The starting design was a 116-residue nanobody directed against a colicin immunity protein from Enterobacterales. Each effect on binding described here, like each structure, came from computational prediction and was not tested in a laboratory.

Target sequence: MSIYLKDYIDSFIEKKITADEFADSYMSKWKCERDGNLLEKDEDHLSELLSSTFCLADMYNPDDDREEYELNEDQLRDGINKLVLDYLTKK

Starting nanobody, numbered sequentially rather than by an antibody scheme: QVQLVESGGGLVRTGGSLRLSCAASGSSIYILLSKWYRQAPGLQREWIATIMRSGIIYYASSVEGRFTGSRENEETVYLYLNNLEPEDTAVYYCEVMVLRNLEYYWGQGTQVTVSS

Co-folded model of the target and the binder:
Amino acid sequence: MSIYLKDYIDSFIEKKITADEFADSYMSKWKCERDGNLLEKDEDHLSELLSSTFCLADMYNPDDDREEYELNEDQLRDGINKLVLDYLTKK
Amino acid sequence: QVQLVESGGGLVRTGGSLRLSCAASGSSIYILLSKWYRQAPGLQREWIATIMRSGIIYYASSVEGRFTGSRENEETVYLYLNNLEPEDTAVYYCEVMVLRNLEYYWGQGTQVTVSS
Repeated sequence: MSIYLKDYIDSFIEKKITADEFADSYMSKWKCERDGNLLEKDEDHLSELLSSTFCLADMYNPDDDREEYELNEDQLRDGINKLVLDYLTKK
Repeated sequence: QVQLVESGGGLVRTGGSLRLSCAASGSSIYILLSKWYRQAPGLQREWIATIMRSGIIYYASSVEGRFTGSRENEETVYLYLNNLEPEDTAVYYCEVMVLRNLEYYWGQGTQVTVSS
């Protein structure tokens, strides 16, 4: 039951929060829900969206020293948009 | 604990293909993300691909179009190396993050040698 993580993703997709705010906060919220055993109750498609979003957030780097494997804000948002679309179409 | 093993390397001719394998073992293994790196003698380690649980895959520009990643299951990912060139000669390493503790693990690497 991780509706708060999903709502937070939607806020980032809708540009209500910046990538800097989103990436660290999302990972922190995800870990809190994991430690509270809330993530184990999520349906498989939702679980995949939420854990994959964590992986993208972990690769986010806003700075000029970004490595090729790291993501800027546009790449982070594009990746998460793709995950959300896949989630909505898989039911 | 978690043990990670790369395999599938070998000697091939220019234009050849190989399939590299990255397999994690241990209790309750679930790979969230894997990254492939390579290192040629005397050079810096180079990132080449990231394969996510979701099926999203990112490639370094140096290998895009020639290399293809895939997730076989929760414990195993593959990297298909096609149209290999001598400059692809390197030890290939897999780094994985597992769901249980969000820790990264590395394997020992697998040697790929491309001859002309």

The nanobody lay across a largely helical surface. In CDR1, L32 and L33 covered target S51, C55 and M59. In CDR2, M52, I56 and Y58 reached target L56, L83 and L71, while R53 hydrogen-bonded to target S51. CDR3 rested on target W30 through L99 and L102, and framework W47 and S61 met the target loop at E68.

## Design 1

The mutations S28G, L33P and R53T were computed to be strongly unfavorable. No reliable pose emerged. L33 had covered target C55 and M59, and R53 had touched target E48 and S51, whereas S28 had no stable contact. Proline may have distorted CDR1, but its effect was not isolated. The starting design remained the running best.

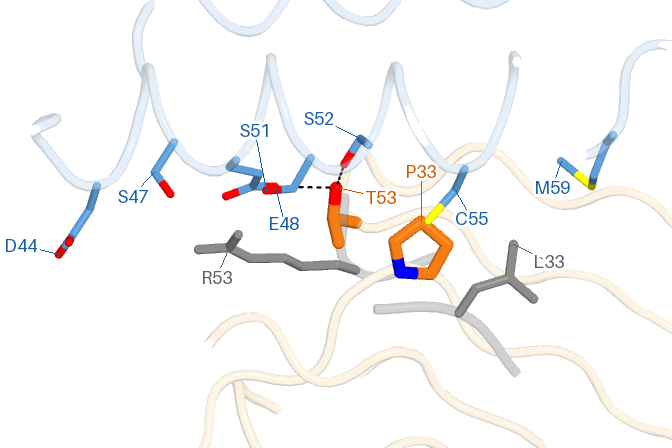
R53T and L33P near target E48, S51, C55 and M59, with old side chains gray, new ones orange and target residues blue. In every panel, a dashed line is a polar contact in that particular model; the text goes by what most predictions agree on, which may be fewer bonds.

## Design 2

Three CDR3 mutations, L99Y, L102F and Y104W, were computed to be unfavorable and were dropped. The nanobody adopted a different pose. Positions 99 and 102 left target W30 for L71 and Q75, and position 104 exchanged a hydrogen bond to target D58 for one to D86. The larger rings may have fitted the original site poorly.

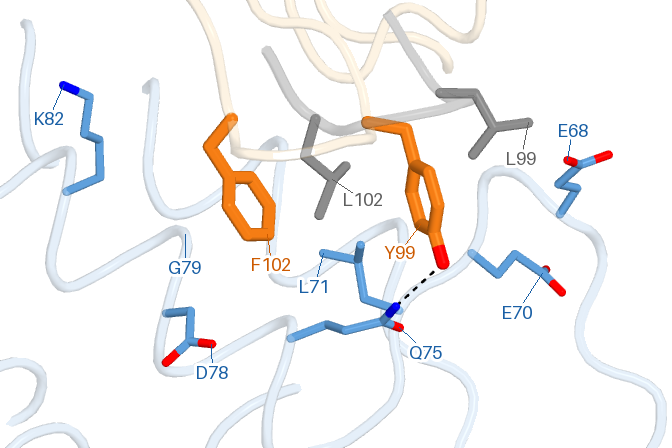
L102F and L99Y near target L71, Q75, D78 and G79, with the old binder superposed on the new pose.

## Design 3

For I56K with Y58L, the computed effect was strongly unfavorable. The model could not place this binder with confidence, and it was discarded. I56 had rested on target K82 and L83, and Y58 on target L56 and L71. A lysine at 56 plausibly set like charges together and covered the target leucine less well.

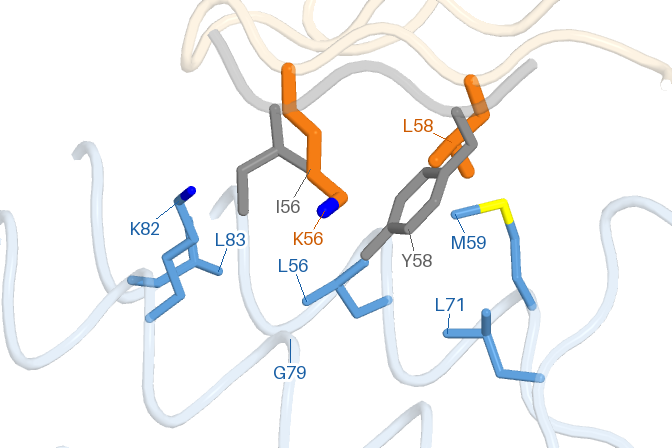
I56K and Y58L beside target L56, L71, K82 and L83.

## Design 4

M52T and I56Q were computed to be highly unfavorable. Again no dependable pose was found, and neither was kept. Both put polar groups where hydrophobic side chains had met target leucines, L56 for position 52 and L83 for position 56, which probably weakened the nonpolar part of the interface.

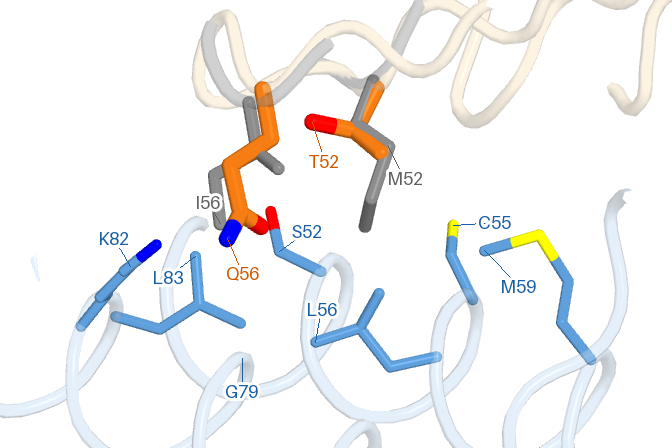
I56Q and M52T near target S52, L56, K82 and L83.

## Design 5

The combination of M52L, S54A and E103D was computed to be favorable and became the running best. L52 kept the methionine's contacts with target S52 and L56 and added C55. Where S54 had only grazed the surface, A54 lay against target E48 and made a backbone hydrogen bond to target S52. Binder R53 also gained hydrogen bonds to target S47. Position 103 had no stable contact before or after, so a closer CDR2 fit was the likeliest explanation.

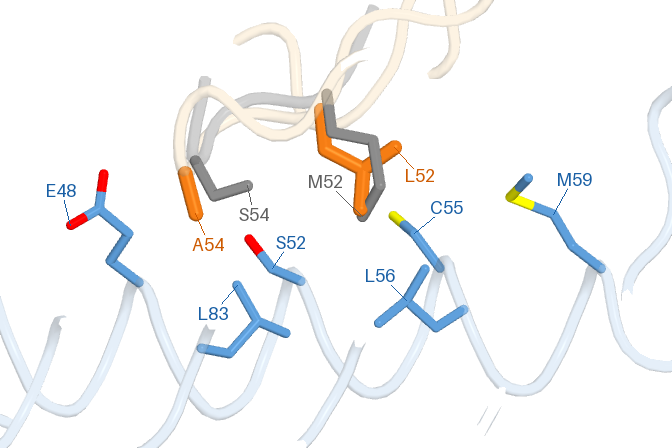
M52L and S54A near target E48, S52, C55 and L56.

## Design 6

L33V, R100V and N101Q were computed to be roughly neutral and were not retained. The smaller V33 still touched target C55. Positions 100 and 101 had only brushed target R34; V100 formed a backbone hydrogen bond to it, while Q101 made no lasting contact. These two CDR3 side chains appeared to matter little in this pose.

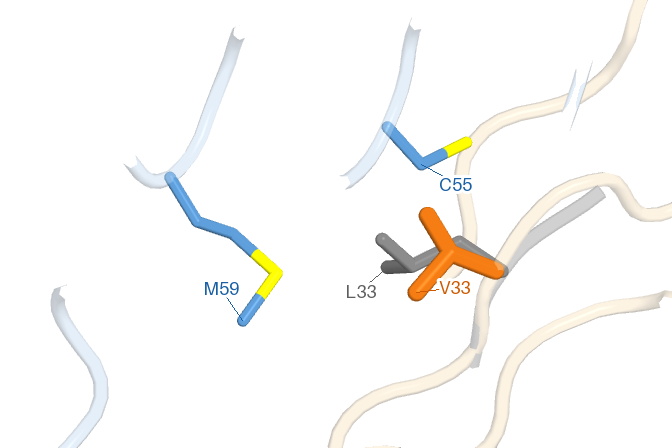
L33V beside target C55 and M59.

## Design 7

Pairing L32I with Y58N made little computed difference, so design 5 stood. I32 added target C55 to the existing contact with S51, while N58 lost the tyrosine's contacts with target L56, M59 and L71. Either a gain offset a loss, or neither mutation mattered much here.

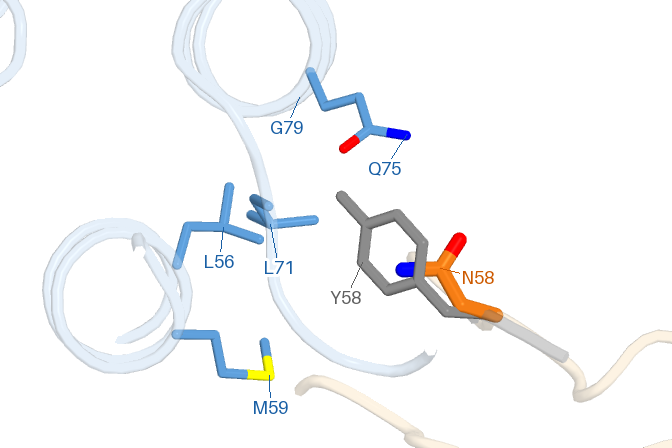
Y58N near target L56, M59 and L71.

## Design 8

L32F, L52Y and I56E were computed to be strongly unfavorable and were rejected. The pose became uncertain. Two rings replaced leucines that had fitted against the target helix at S51, S52, C55 and L56, and a charge replaced the isoleucine over target G79, K82 and L83. Crowding and poor burial of the carboxylate were both possible causes.

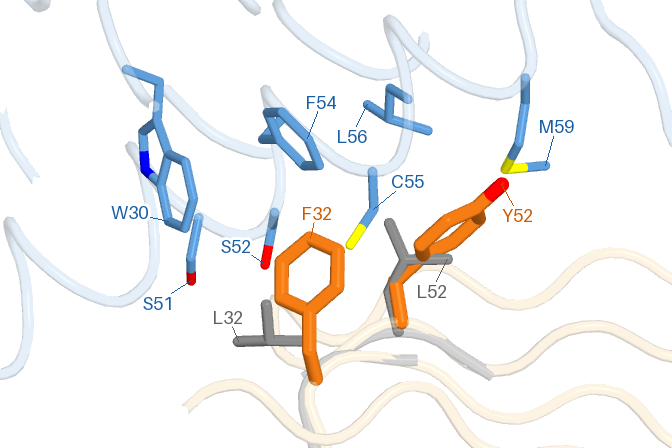
L52Y and L32F near target S51, S52, C55 and L56, with the variant superposed on the earlier pose.

## Design 9

An unfavorable result was computed for L52M, A54K and Y58F, leaving design 5 in place. M52 touched the same residues as the leucine. K54 stayed near target E48 but formed no salt bridge and lost the backbone hydrogen bond to target S52. F58 retained only target L56, and binder R53 lost target S47. Much of what design 5 had gained was thus undone.

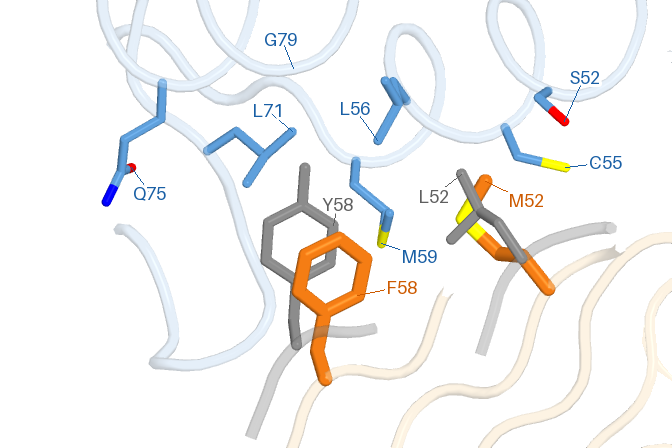
L52M and Y58F near target C55, L56, M59 and L71.

## Design 10

L32I together with R53T was computed to be strongly favorable and became the running best. I32 again added target C55. The short T53 gave up the arginine's hydrogen bonds to target S47 and S51, stayed against E48 and bonded to S52. Around it, binder Y30 gained a hydrogen bond to target E48 and A54 settled on target L83 and D86, although binder T50 and L99 lost target M59 and W30.

Removing the long arginine may have let the loops reseat. Each mutation had appeared earlier with other partners and without benefit, so neither could be credited alone.

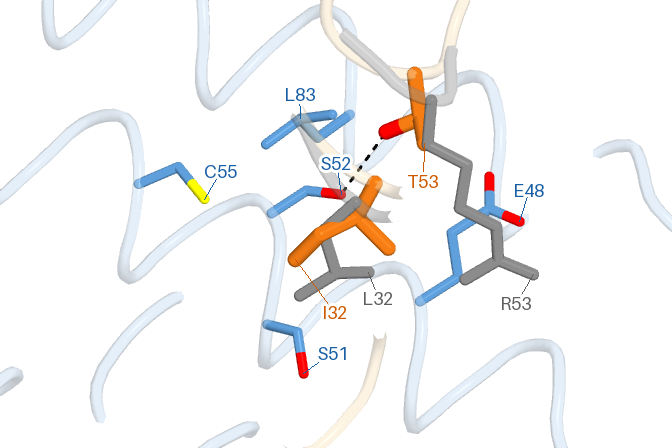
R53T and L32I near target E48, S51, S52 and C55, with the old binder superposed on the new pose.

## Design 11

The CDR1 mutations S28G and Y30H were computed to be about neutral, and design 10 remained the running best. Histidine preserved the tyrosine's hydrogen bond to target E48, suggesting that either polar ring could serve. Position 28 stayed off the target, and binder I32 shifted from target C55 to E48 and S52.

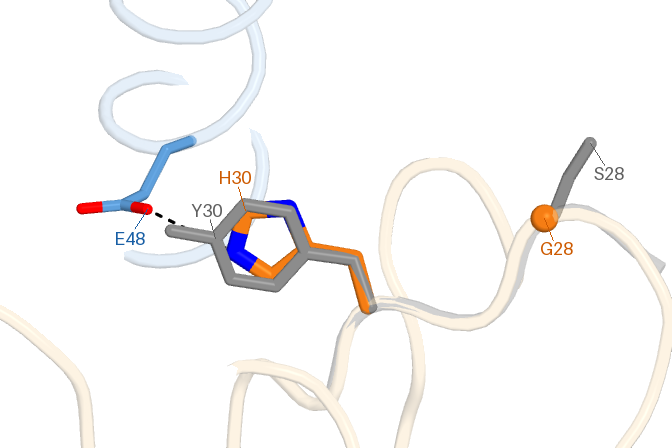
Y30H and S28G with target E48.

## Design 12

Y30S and Y58T left the computed outcome essentially unchanged and were not adopted. The shorter side chains lost the hydrogen bond to target E48 and the contacts with target L56 and L71, respectively, while binder T50 regained target M59. As in design 7, the ring at 58 seemed dispensable.

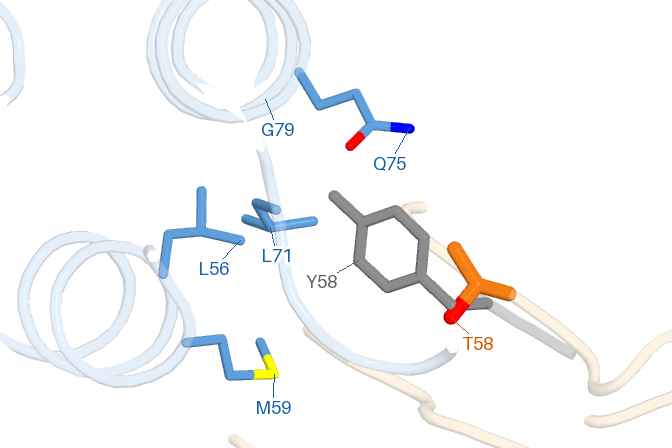
Y58T near target L56, M59 and L71.

## Design 13

With L52T, R100L and N101F, the computed effect was severely unfavorable. No credible pose remained, and the mutations were dropped. In the running best, R100 now formed a salt bridge with target D44 and hydrogen bonds to S47 and the backbone of L39 and D42, which a leucine side chain could not reproduce. N101 had only skimmed target W30. However, threonine at 52 had also accompanied the lost pose in design 4, so the loss could not be assigned to position 100.

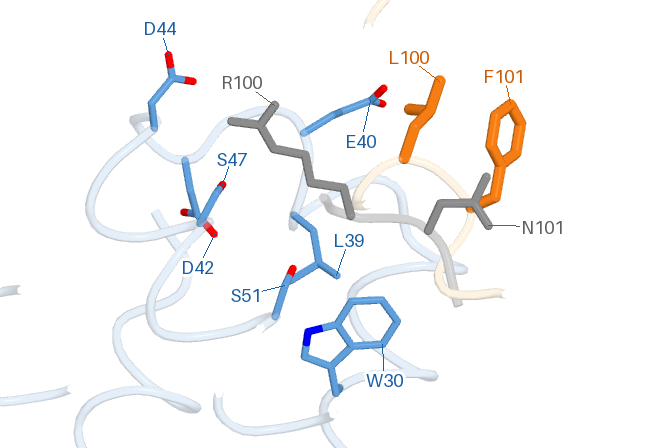
R100L and N101F near target W30, L39, D42, D44 and S47, with the variant superposed on the earlier pose.

## Design 14

S28G, Y30H and Y104P were computed to be favorable, and all three were carried forward as the running best. G28 remained out of contact, H30 both bonded to and lay against target E48, and binder L102 gained target S51. Comparison with design 11 pointed to Y104P as the deciding addition. Yet proline lost the tyrosine's hydrogen bond to target D58 and made no stable contact, so the contacts did not explain the gain. It may have stiffened CDR3 in a suitable shape.

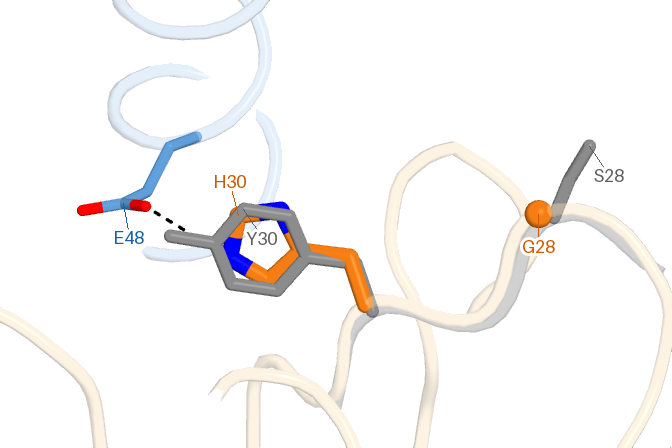
The CDR1 mutations Y30H and S28G beside target E48.

## Design 15

L52I, T53D and L102T were computed to be strongly unfavorable and were set aside. The pose shifted. I52 kept the leucine's partners, but D53 lost the hydrogen bond to target S52 and placed a negative charge beside target E48, from which binder H30 and I32 withdrew. T102 held target W30 and F54 but lost S51 and C55. Charge repulsion and reduced hydrophobic cover may both have contributed.

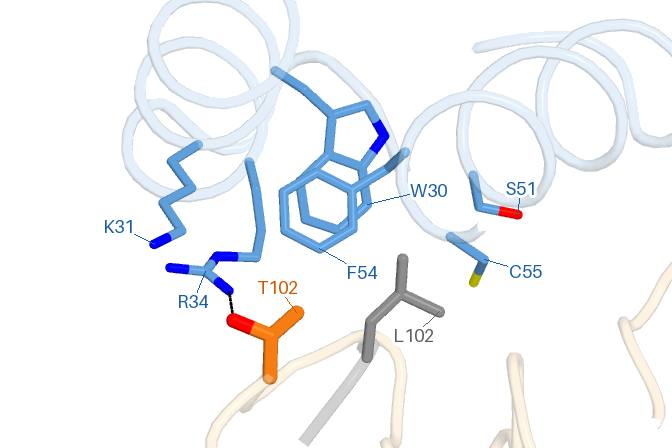
L102T near target W30, S51, F54 and C55.

## Design 16

No appreciable change was computed for H30R, S34T and R100P, so design 14 stood. P100 lost the arginine's polar network and touched only target E40, while R30 formed salt bridges with target D44 and E48. Position 34 stayed out of contact. The new arginine may have compensated for the old one by engaging the same acidic patch from CDR1.

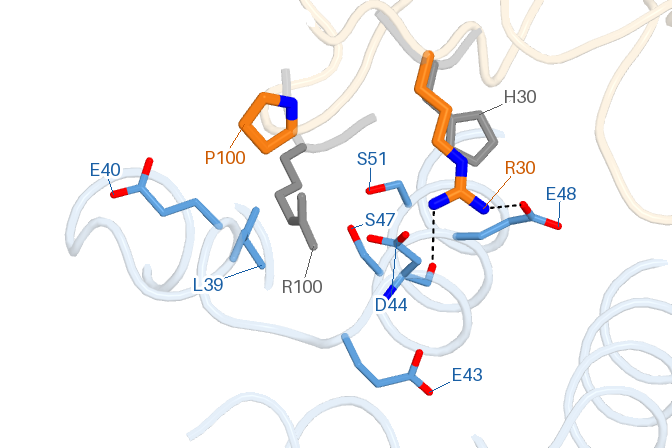
R100P and H30R near target E40, D44, S47 and E48.

## Design 17

L52F, A54T and N101A were computed to be unfavorable and were not kept. F52 added target M59 to the leucine's contacts, T54 stayed on target L83 and D86, and A101 still barely reached target W30. Binder H30 and I32 lost target E48, although T53 gained a hydrogen bond to it. The added bulk in CDR2 may have displaced CDR1.

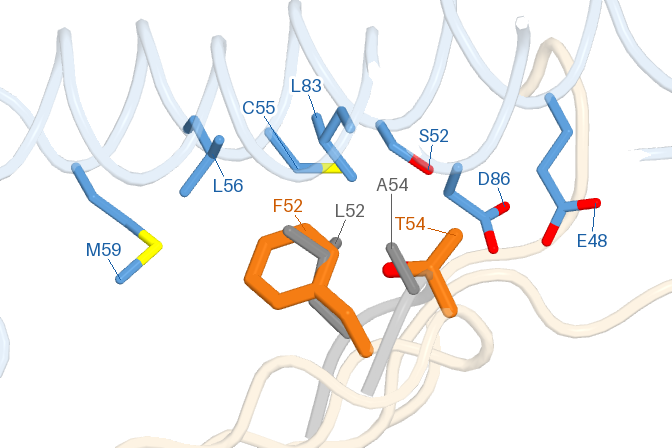
L52F and A54T near target C55, L56, M59, L83 and D86.

## Design 18

Y58F with L102Y was computed to be close to neutral, and the running best was unchanged. F58 kept target L56 and L71, suggesting that the hydroxyl was unnecessary. Y102 retained target W30 and F54 while trading S51 and C55 for K31 and R34, so a ring was tolerated there without evident benefit.

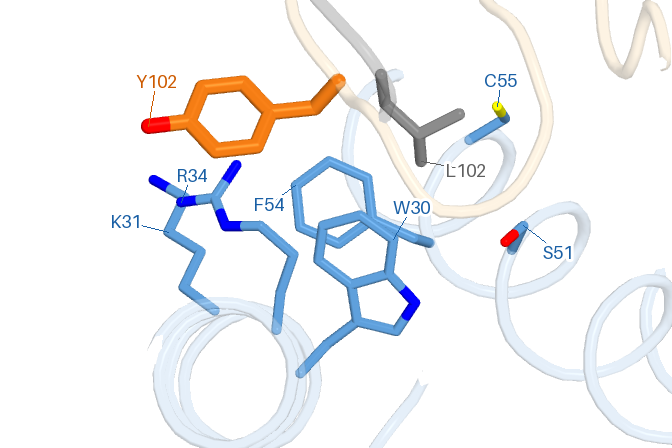
L102Y near target W30, K31, R34 and F54.

## The final design and the target's preferences

Design 14 was the overall best, carrying S28G, Y30H, L32I, M52L, R53T, S54A, E103D and Y104P. It was computed to be far more favorable than the starting design, with a confidently predicted interface.

Final sequence: QVQLVESGGGLVRTGGSLRLSCAASGSGIHIILSKWYRQAPGLQREWIATILTAGIIYYASSVEGRFTGSRENEETVYLYLNNLEPEDTAVYYCEVMVLRNLDPYWGQGTQVTVSS

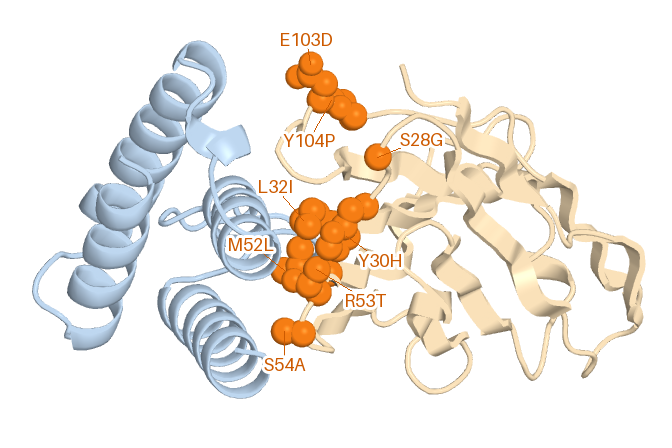
The whole final complex, with the target pale blue, the binder pale orange and side chains that differ from the start shown as orange spheres.

The predictions favored medium-sized aliphatic side chains along the target helix from S51 to L56, supplied by binder I32, L33 and L52. They also favored I56 against target L83 and a hydrophobic residue at 102 against target W30 and F54. Small, uncharged T53 and A54 suited the space near target S52 and L83, and framework W47 and S61 held the target's E68 loop.

On the acidic side, the predictions favored a hydrogen-bond donor at 30 for target E48, although this bond was dispensable in one design, and an arginine reaching target D44 from position 100 or 30. Proline was preferred at 104 despite its lack of contact, while position 58 tolerated several replacements.

The features to avoid, each inferred from combined mutations, were threonine or an aromatic ring at 52, polar or charged residues at 56, a negative charge at 53 beside target E48, and several enlarged aromatic side chains in CDR3 at once.